Reading a Helical Interface: Minibinder Designs Against a WXG100 Family Protein

The target is a WXG100 family type VII secretion protein from Nocardioidaceae: MYGDTRVIRGLARRMRDQADDLRGEADRLVGEAEAVWWTGWAADAVRSRARDRGAGLRRTAALHDDAASALEQHADEVDRLKELISWLERRARSLVASARDRLADLGGRLLAGVSGLVPDPLDQLLDRFVPPPSGDRDWLTVELPGLGS
The binder is a 92-residue minibinder, and its starting sequence is: DDDEKRYKIIIAAAFISFYNALKGLKKGGFEKFDEKVFKKLAKLMKEAAENLSDDDTSFYSSLFIKLLGLLDDDDDDDDDEEFEKILRKALK

Computed backbone of the complex, before any changes:
Amino acid sequence: MYGDTRVIRGLARRMRDQADDLRGEADRLVGEAEAVWWTGWAADAVRSRARDRGAGLRRTAALHDDAASALEQHADEVDRLKELISWLERRARSLVASARDRLADLGGRLLAGVSGLVPDPLDQLLDRFVPPPSGDRDWLTVELPGLGS
Amino acid sequence: DDDEKRYKIIIAAAFISFYNALKGLKKGGFEKFDEKVFKKLAKLMKEAAENLSDDDTSFYSSLFIKLLGLLDDDDDDDDDEEFEKILRKALK
């Protein structure tokens, strides 16, 4: 089972928005401390503390961006998986339909008296295929001749 | 005073953001590759806690414990136990 990629991308967007808020606070803290007009040890301590907190906030923002990127990559992988499953379903349906048409033609010829006709074992295999439910991840484990080429 | 409160609120929002992402992954389905992303985010949350533990370590620890409790209330006990272990490591 795999998640809705719109939900996953929404989570990533919120993580990036939080990163922007963290950077905005870092800018505000550092800017206010740098605007301090007096000098000496006390002013240096205020600026040093603000720079340290700003750096921490910026590192945390980068971690939020990293998390967002991981979520986006995951969403891309899920989308590729869904596309592959959809392709496998269409390909399998086409293969089975063609096999069943060939078997029906064979049956008609046998009923008309044509002798020496033997079903293709490949067509018989395809005719017996029981598909997973539509969109099911079990499609990724389906083994059919002509699938995945 | 008000600046200190703002700083703490933004820190809490940052951890809640990670928590919401982890909870969203659990609710959105859980596969082996979902587990990989979940563990990556939990590791990033731990790193964020380490970056932000200045003079107020007990506040961050309490926040993590509360977030663990909220995730533990979900019906998926095996995933909750794995998540709980990861977050406990992040608090230590």

The site is mostly helical, with the target's first three residues, Met1 to Gly3, adding a loop at one edge. It mixes greasy residues (Met15, Leu22, Leu57, Leu63, Ala67, Leu71, Leu81) with charged ones (Asp21, Glu25, Arg49, Arg53, Arg137). The binder meets it with two helices and the loop between them. On helix 1, Glu4 forms salt bridges with target Arg49 and Arg53, while Phe18 packs among Met15, Leu63, His64 and Ala67. On helix 2, Leu41 and Leu44 lie against Ala67 and its neighbors. Every structure and every change in binding described here is computed by a model that scores predicted interfaces; none has been measured.

What happens when helix 1 takes Ile10Arg and the loop takes Phe33Val? This design scores below the starting design, which stays the current lead. Arg10 still packs on target Glu25 and adds salt bridges with Asp21 and Glu25. Phe33 packs on target Leu81, whereas Val33 only grazes His74. The smaller Val probably gives up greasy contact that the new charge pairs don't repay, though the two mutations are not tested apart.

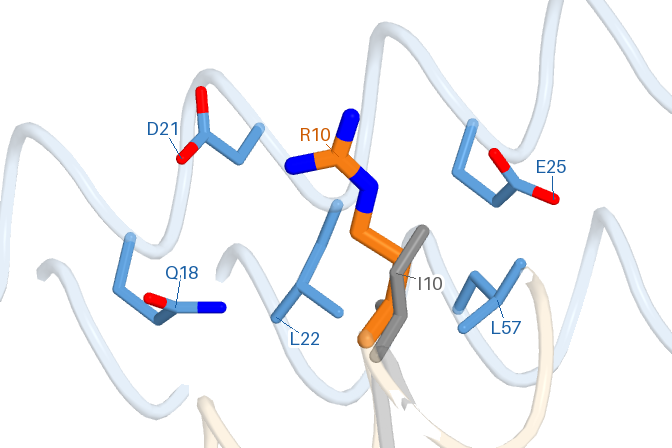
Close-up of Ile10Arg, with the old side chain in gray, the new one in orange and target residues Gln18, Asp21, Leu22, Glu25 and Leu57 in blue. Dashes in these pictures mark polar contacts in a single prediction; the description keeps to bonds found in a majority of the models.

What do two glycines do where the loop runs into helix 2, as Lys32Gly and Asp34Gly? The predicted effect is positive, and this design becomes the current lead. Lys32 has no steady contact with the target, and neither does Gly32. Asp34 packs on target His74 and hydrogen-bonds to it, while Gly34 only grazes it. A contact is lost, not won, so the contacts don't explain the gain.

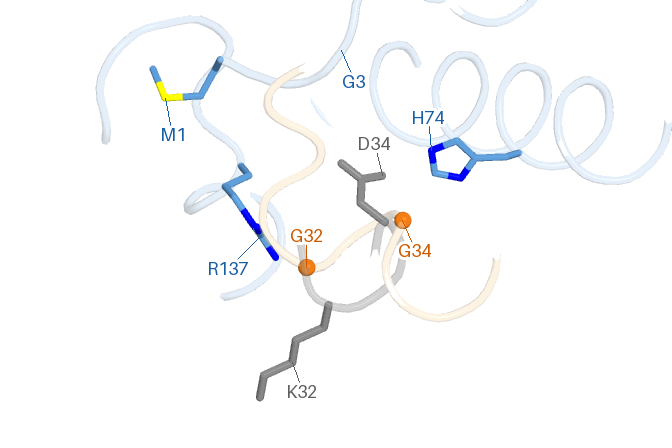
Close-up of Lys32Gly and Asp34Gly, with target residues Met1, Gly3, His74 and Arg137.

Can helix 1 accept proline at two places, Ile11Pro and Ser17Pro? The pair is predicted to be severely damaging, and the current lead is unchanged. Beforehand, Ile11 packs on target Leu57 and Ser17 on Gln18. Afterwards the model finds no placement it can trust, so there are no new contacts to read. The likely reason is that proline disrupts helices, and both positions lie within one.

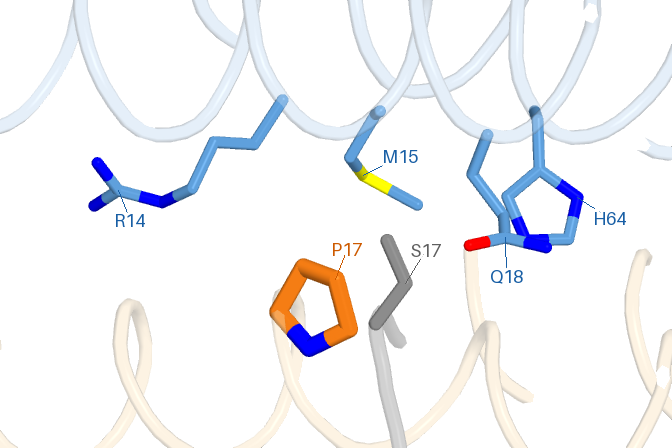
Close-up of Ser17Pro, laid onto the earlier design's pose, with target residues Arg14, Met15, Gln18 and His64.

How does the site respond to larger side chains at two small positions, Ala14Asn on helix 1 and Gly28Phe in the loop? The design scores far below the current lead, which stands. Ala14 packs on target Leu22, and its backbone hydrogen-bonds to His64. Asn14 instead packs on Met15 and hydrogen-bonds to Gln18, while Phe28 packs on Met1 and Tyr2. Elsewhere, Arg6, Tyr7 and Ile10 lose packing on Glu25, Leu29 and Leu22, respectively. Perhaps the added bulk shifts the binder, but either mutation could be the cause.

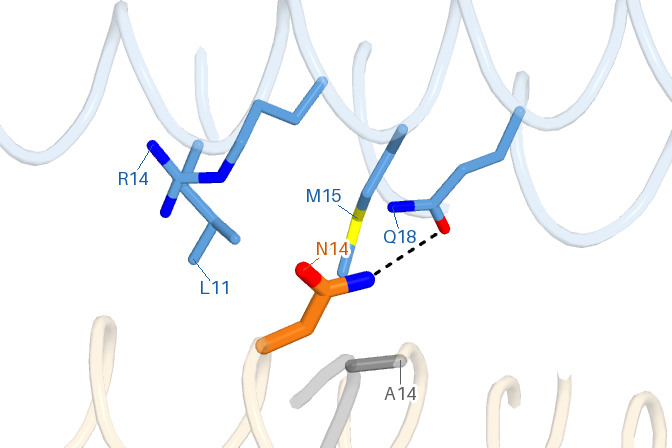
Close-up of Ala14Asn, with the old binder laid onto the new pose and target residues Leu11, Arg14, Met15 and Gln18.

What if helix 2 swaps a greasy side chain for a polar one, Leu44Asn, alongside Asp56Gly in the loop after it? The combination is predicted to be tolerated, with essentially no change, and is not carried forward. Leu44 packs on target Asp66 and Ala67. The side chain of Asn44 hydrogen-bonds to Asp66 and to the backbone of Leu63. Asp56 loses its salt bridge with Arg53, but the binder's Asp55 forms one there. These replacements may offset the packing that Ile10, Ile11 and Phe18 lose.

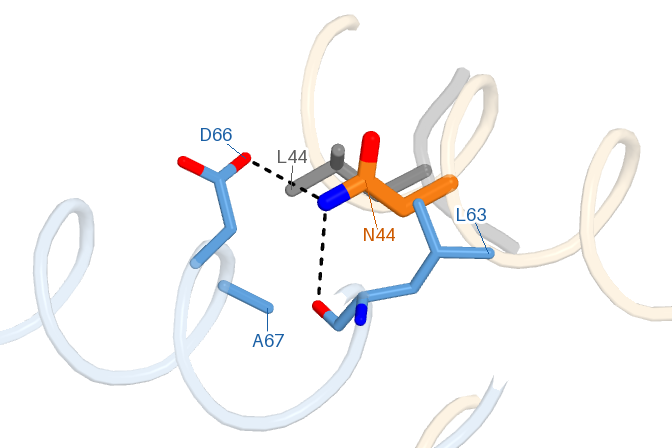
Close-up of Leu44Asn, with target residues Leu63, Asp66 and Ala67.

What do two modest changes on helix 1 do, Glu4Asp and Phe18Tyr? The predicted effect is strongly negative, and the current lead holds. Asp4 keeps both salt bridges, to target Arg49 and Arg53. Tyr18 still packs on Met15, His64 and Ala67, but trades its packing on Leu63 for a hydrogen bond to that residue's backbone. Tyr7 also loses Leu29. One plausible reason is that the added hydroxyl suits these mostly greasy surroundings poorly.

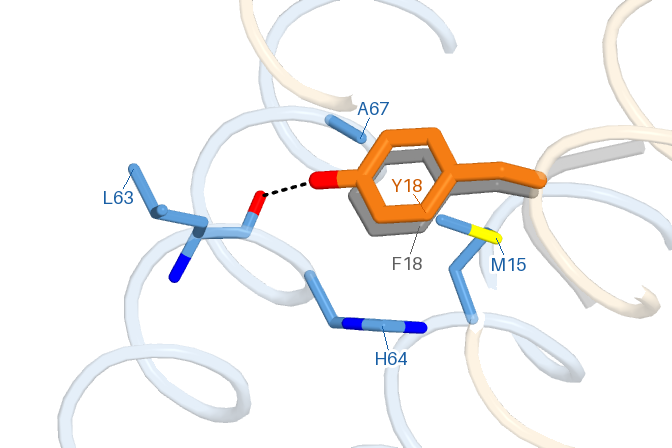
Close-up of Phe18Tyr, with target residues Met15, Leu63, His64 and Ala67.

What follows from removing two acidic side chains, with Asp3Ala on helix 1 and Glu47Ser on helix 2? This design scores above the current lead and replaces it. Asp3 sits close to target Glu32, a like charge, while Ala3 merely brushes Leu29 and Glu32. The binder's Arg6 now forms a salt bridge with Glu32. Ser47 packs on Leu63, as Glu47 does. Relief of the repulsion near Glu32 is a reasonable explanation, although Glu47Ser may contribute.

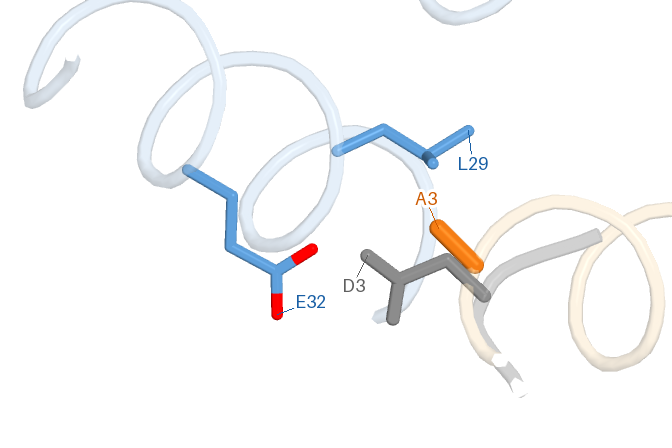
Close-up of Asp3Ala, with target residues Leu29 and Glu32.

Is there room on helix 1 for Ser17Met and Leu25Phe? Together they are predicted to be highly damaging, so the current lead remains. Ser17 packs on target Gln18 and Leu25 on Leu71, but the model cannot settle on a reliable pose for the altered binder. Both new side chains are larger, so crowding is a fair guess, though which one matters more is unknown.

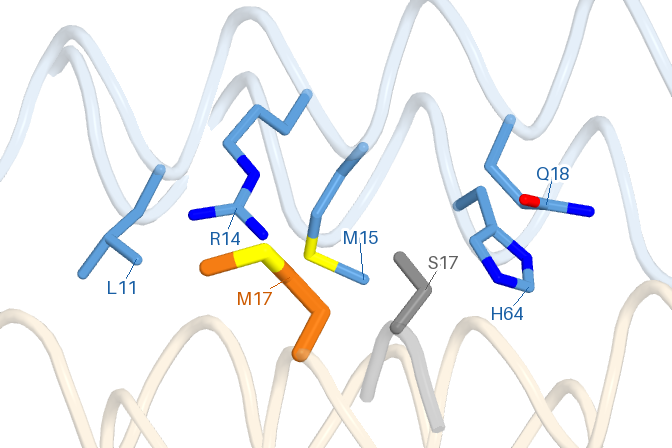
Close-up of Ser17Met, laid onto the earlier design's pose, with target residues Leu11, Arg14, Met15, Gln18 and His64.

What if Ile10 is trimmed and Phe18 becomes charged, as Ile10Val and Phe18Lys? The design falls far below the current lead, which is kept. Ile10 packs on target Asp21, Leu22 and Glu25, and Phe18 on Met15, Leu63, His64 and Ala67. With the mutations, no dependable pose emerges. A likely contributor is Lys18, which would put a positive charge among mainly greasy residues.

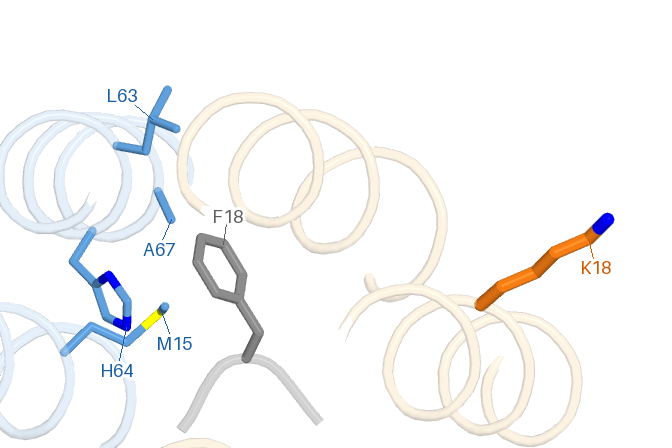
Close-up of Phe18Lys, laid onto the earlier design's pose, with target residues Met15, Leu63, His64 and Ala67.

How do Ser17Asn on helix 1 and Phe33Tyr in the loop fare? The predicted effect is negative, and the current lead stays. Asn17 exchanges packing on target Gln18 for packing on Arg14 and a hydrogen bond to its backbone. Tyr33 leaves Leu81 for His74 and Glu77, while the binder's Phe30 moves onto Leu81 and Arg137. Phe18 loses Leu63 and Ala21 loses Met15, and that lost greasy contact may outweigh the gains.

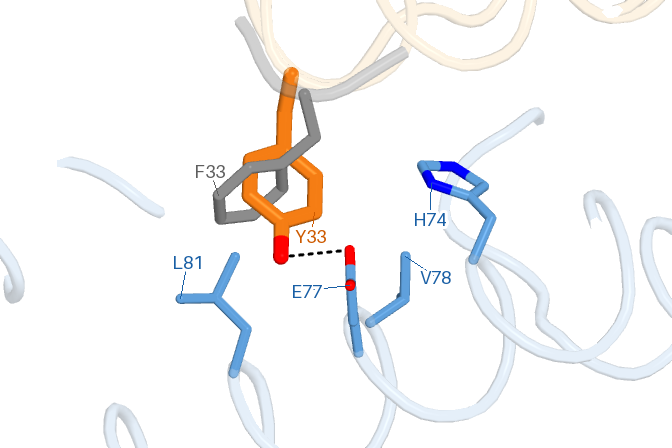
Close-up of Phe33Tyr, with target residues His74, Glu77, Val78 and Leu81.

What does a triple change in the loop bring: Gly29Lys, Glu31Leu and Phe33Ser? It is predicted to be advantageous, and the design becomes the current lead. Glu31 offers only a backbone hydrogen bond to target Arg137, whereas Leu31 packs on Tyr2, Val78, Leu81 and Arg137. Phe33 gives up Leu81, and Ser33 hydrogen-bonds to Glu77 through both backbone and side chain. Lys29 just skims Met1 to Gly3. Probably Leu31 supplies the greasy cover that Phe33 gave, but the three mutations are not separated.

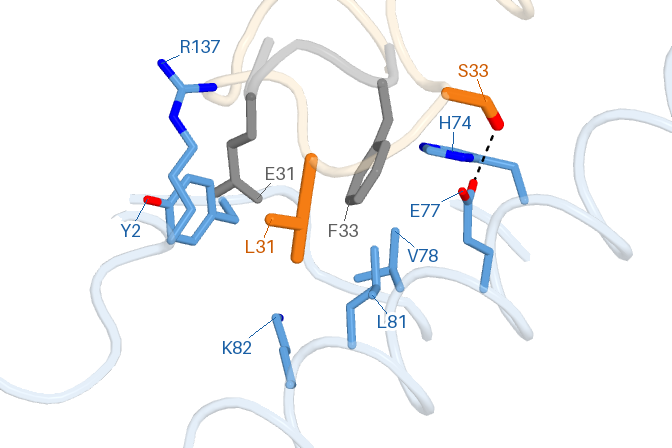
Close-up of Glu31Leu and Phe33Ser, with target residues Tyr2, His74, Glu77, Val78, Leu81, Lys82 and Arg137.

What about three polar or charged substitutions, Ala14Ser and Asn20Glu on helix 1 and Glu35Lys on helix 2? The set is predicted to be very damaging and is dropped. Ala14 packs on target Leu22, with a backbone hydrogen bond to His64. Asn20 only skirts Leu11, and Glu35 has no steady contact. The model gives no trustworthy pose for the new binder, so the contacts cannot show which mutation does the harm.

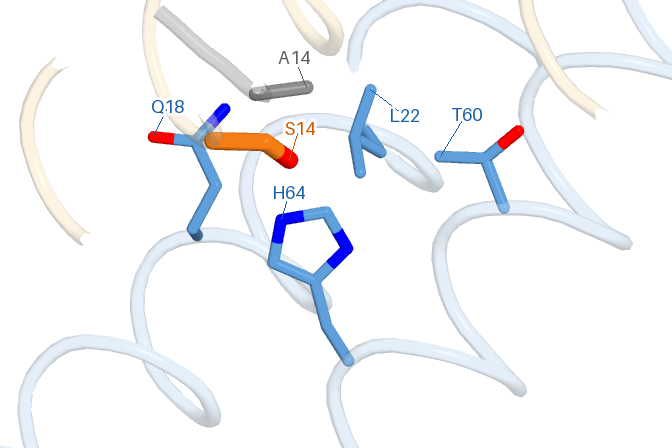
Close-up of Ala14Ser, laid onto the earlier design's pose, with target residues Gln18, Leu22, Thr60 and His64.

Do two conservative swaps matter, Glu4Asp on helix 1 and Leu52Met on helix 2? They leave the score about level, and the current lead is retained. Asp4 again holds salt bridges with target Arg49 and Arg53. Met52 keeps Thr60 but loses Leu57. Since Glu4Asp is tolerated here, the heavy loss seen when it accompanied Phe18Tyr more likely traces to Tyr18, although the rest of the binder has changed since.

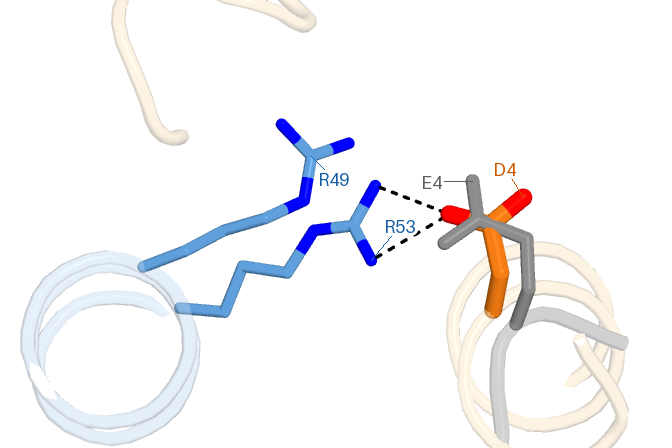
Close-up of Glu4Asp, with target residues Arg49 and Arg53.

What if Leu44Asn returns, this time with Asn20Glu? The design scores far below the current lead, which stands. Asn44 now packs on target Leu63, without the hydrogen bonds it made before, and Glu20 only grazes Leu11 and Arg14. Leu44Asn was tolerated beside Asp56Gly, so suspicion leans toward Asn20Glu, but the contacts don't account for so large a drop.

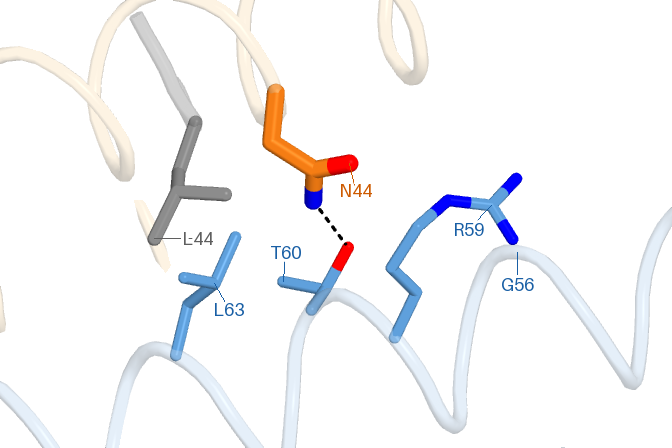
Close-up of Leu44Asn, with the old binder laid onto the new pose and target residues Gly56, Arg59, Thr60 and Leu63.

Can greasy side chains serve at Glu4Phe on helix 1 and Gly34Leu at the start of helix 2? The predicted effect is strongly negative, and the current lead is unchanged. Glu4 has salt bridges with target Arg49 and Arg53, and Gly34 lightly touches His74. No reliable pose is found for the mutant. Phe4 has no charge to pair with the two arginines, which may be part of the reason.

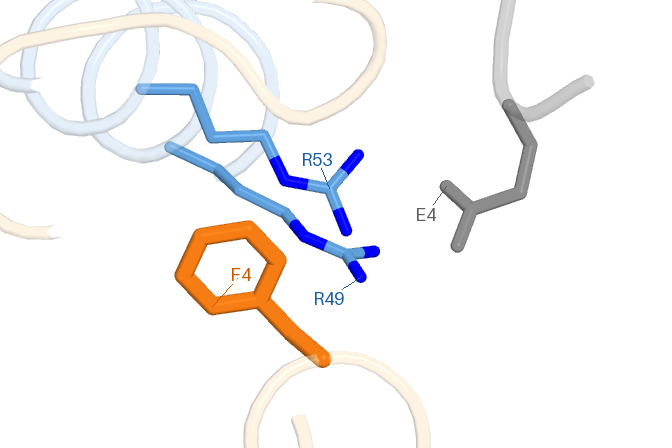
Close-up of Glu4Phe, laid onto the earlier design's pose, with target residues Arg49 and Arg53.

The best design overall is therefore the one carrying Asp3Ala, Gly29Lys, Glu31Leu, Lys32Gly, Phe33Ser, Asp34Gly and Glu47Ser, and its predicted binding is far better than that of the starting design: DDAEKRYKIIIAAAFISFYNALKGLKKGKFLGSGEKVFKKLAKLMKSAAENLSDDDTSFYSSLFIKLLGLLDDDDDDDDDEEFEKILRKALK

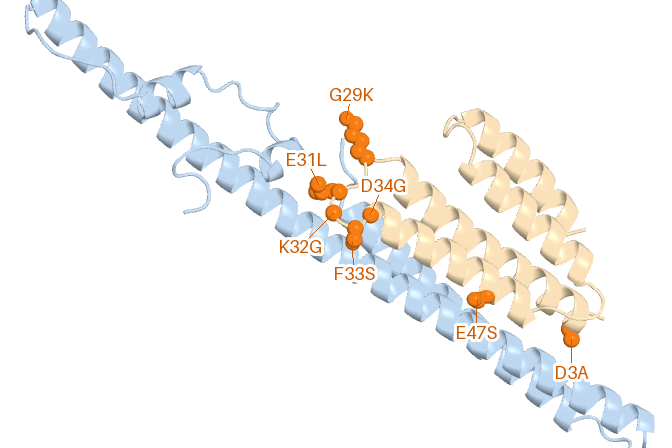
The whole final complex, with the target in pale blue, the binder in pale orange and the side chains that differ from the start as orange spheres.

What does this target want from a binder? The predictions favor an acid at position 4, Glu or Asp, facing target Arg49 and Arg53. They favor Phe at 18, among Met15, Leu63 and His64, since both designs that replace it lose heavily. At 10, Ile is the safest choice, and at 14, small Ala, though their replacements were always tested with other mutations. Ser17 is best left alone: Pro, Met and Asn all appear in designs that score lower. Near target Glu32, a neutral residue at 3 looks better than an acid, leaving Arg6 free to pair with it. In the loop, a greasy residue at 31 against Tyr2, Val78 and Leu81 goes well with Ser at 33 beside Glu77, a lesson that belongs to the combination. On helix 2, Leu41 and Leu44 give greasy cover over Ala67, with some tolerance for Asn at 44. The things to avoid are proline within helix 1, charge at 18 and, more tentatively, an acid at 20 or extra bulk at 17 and 25.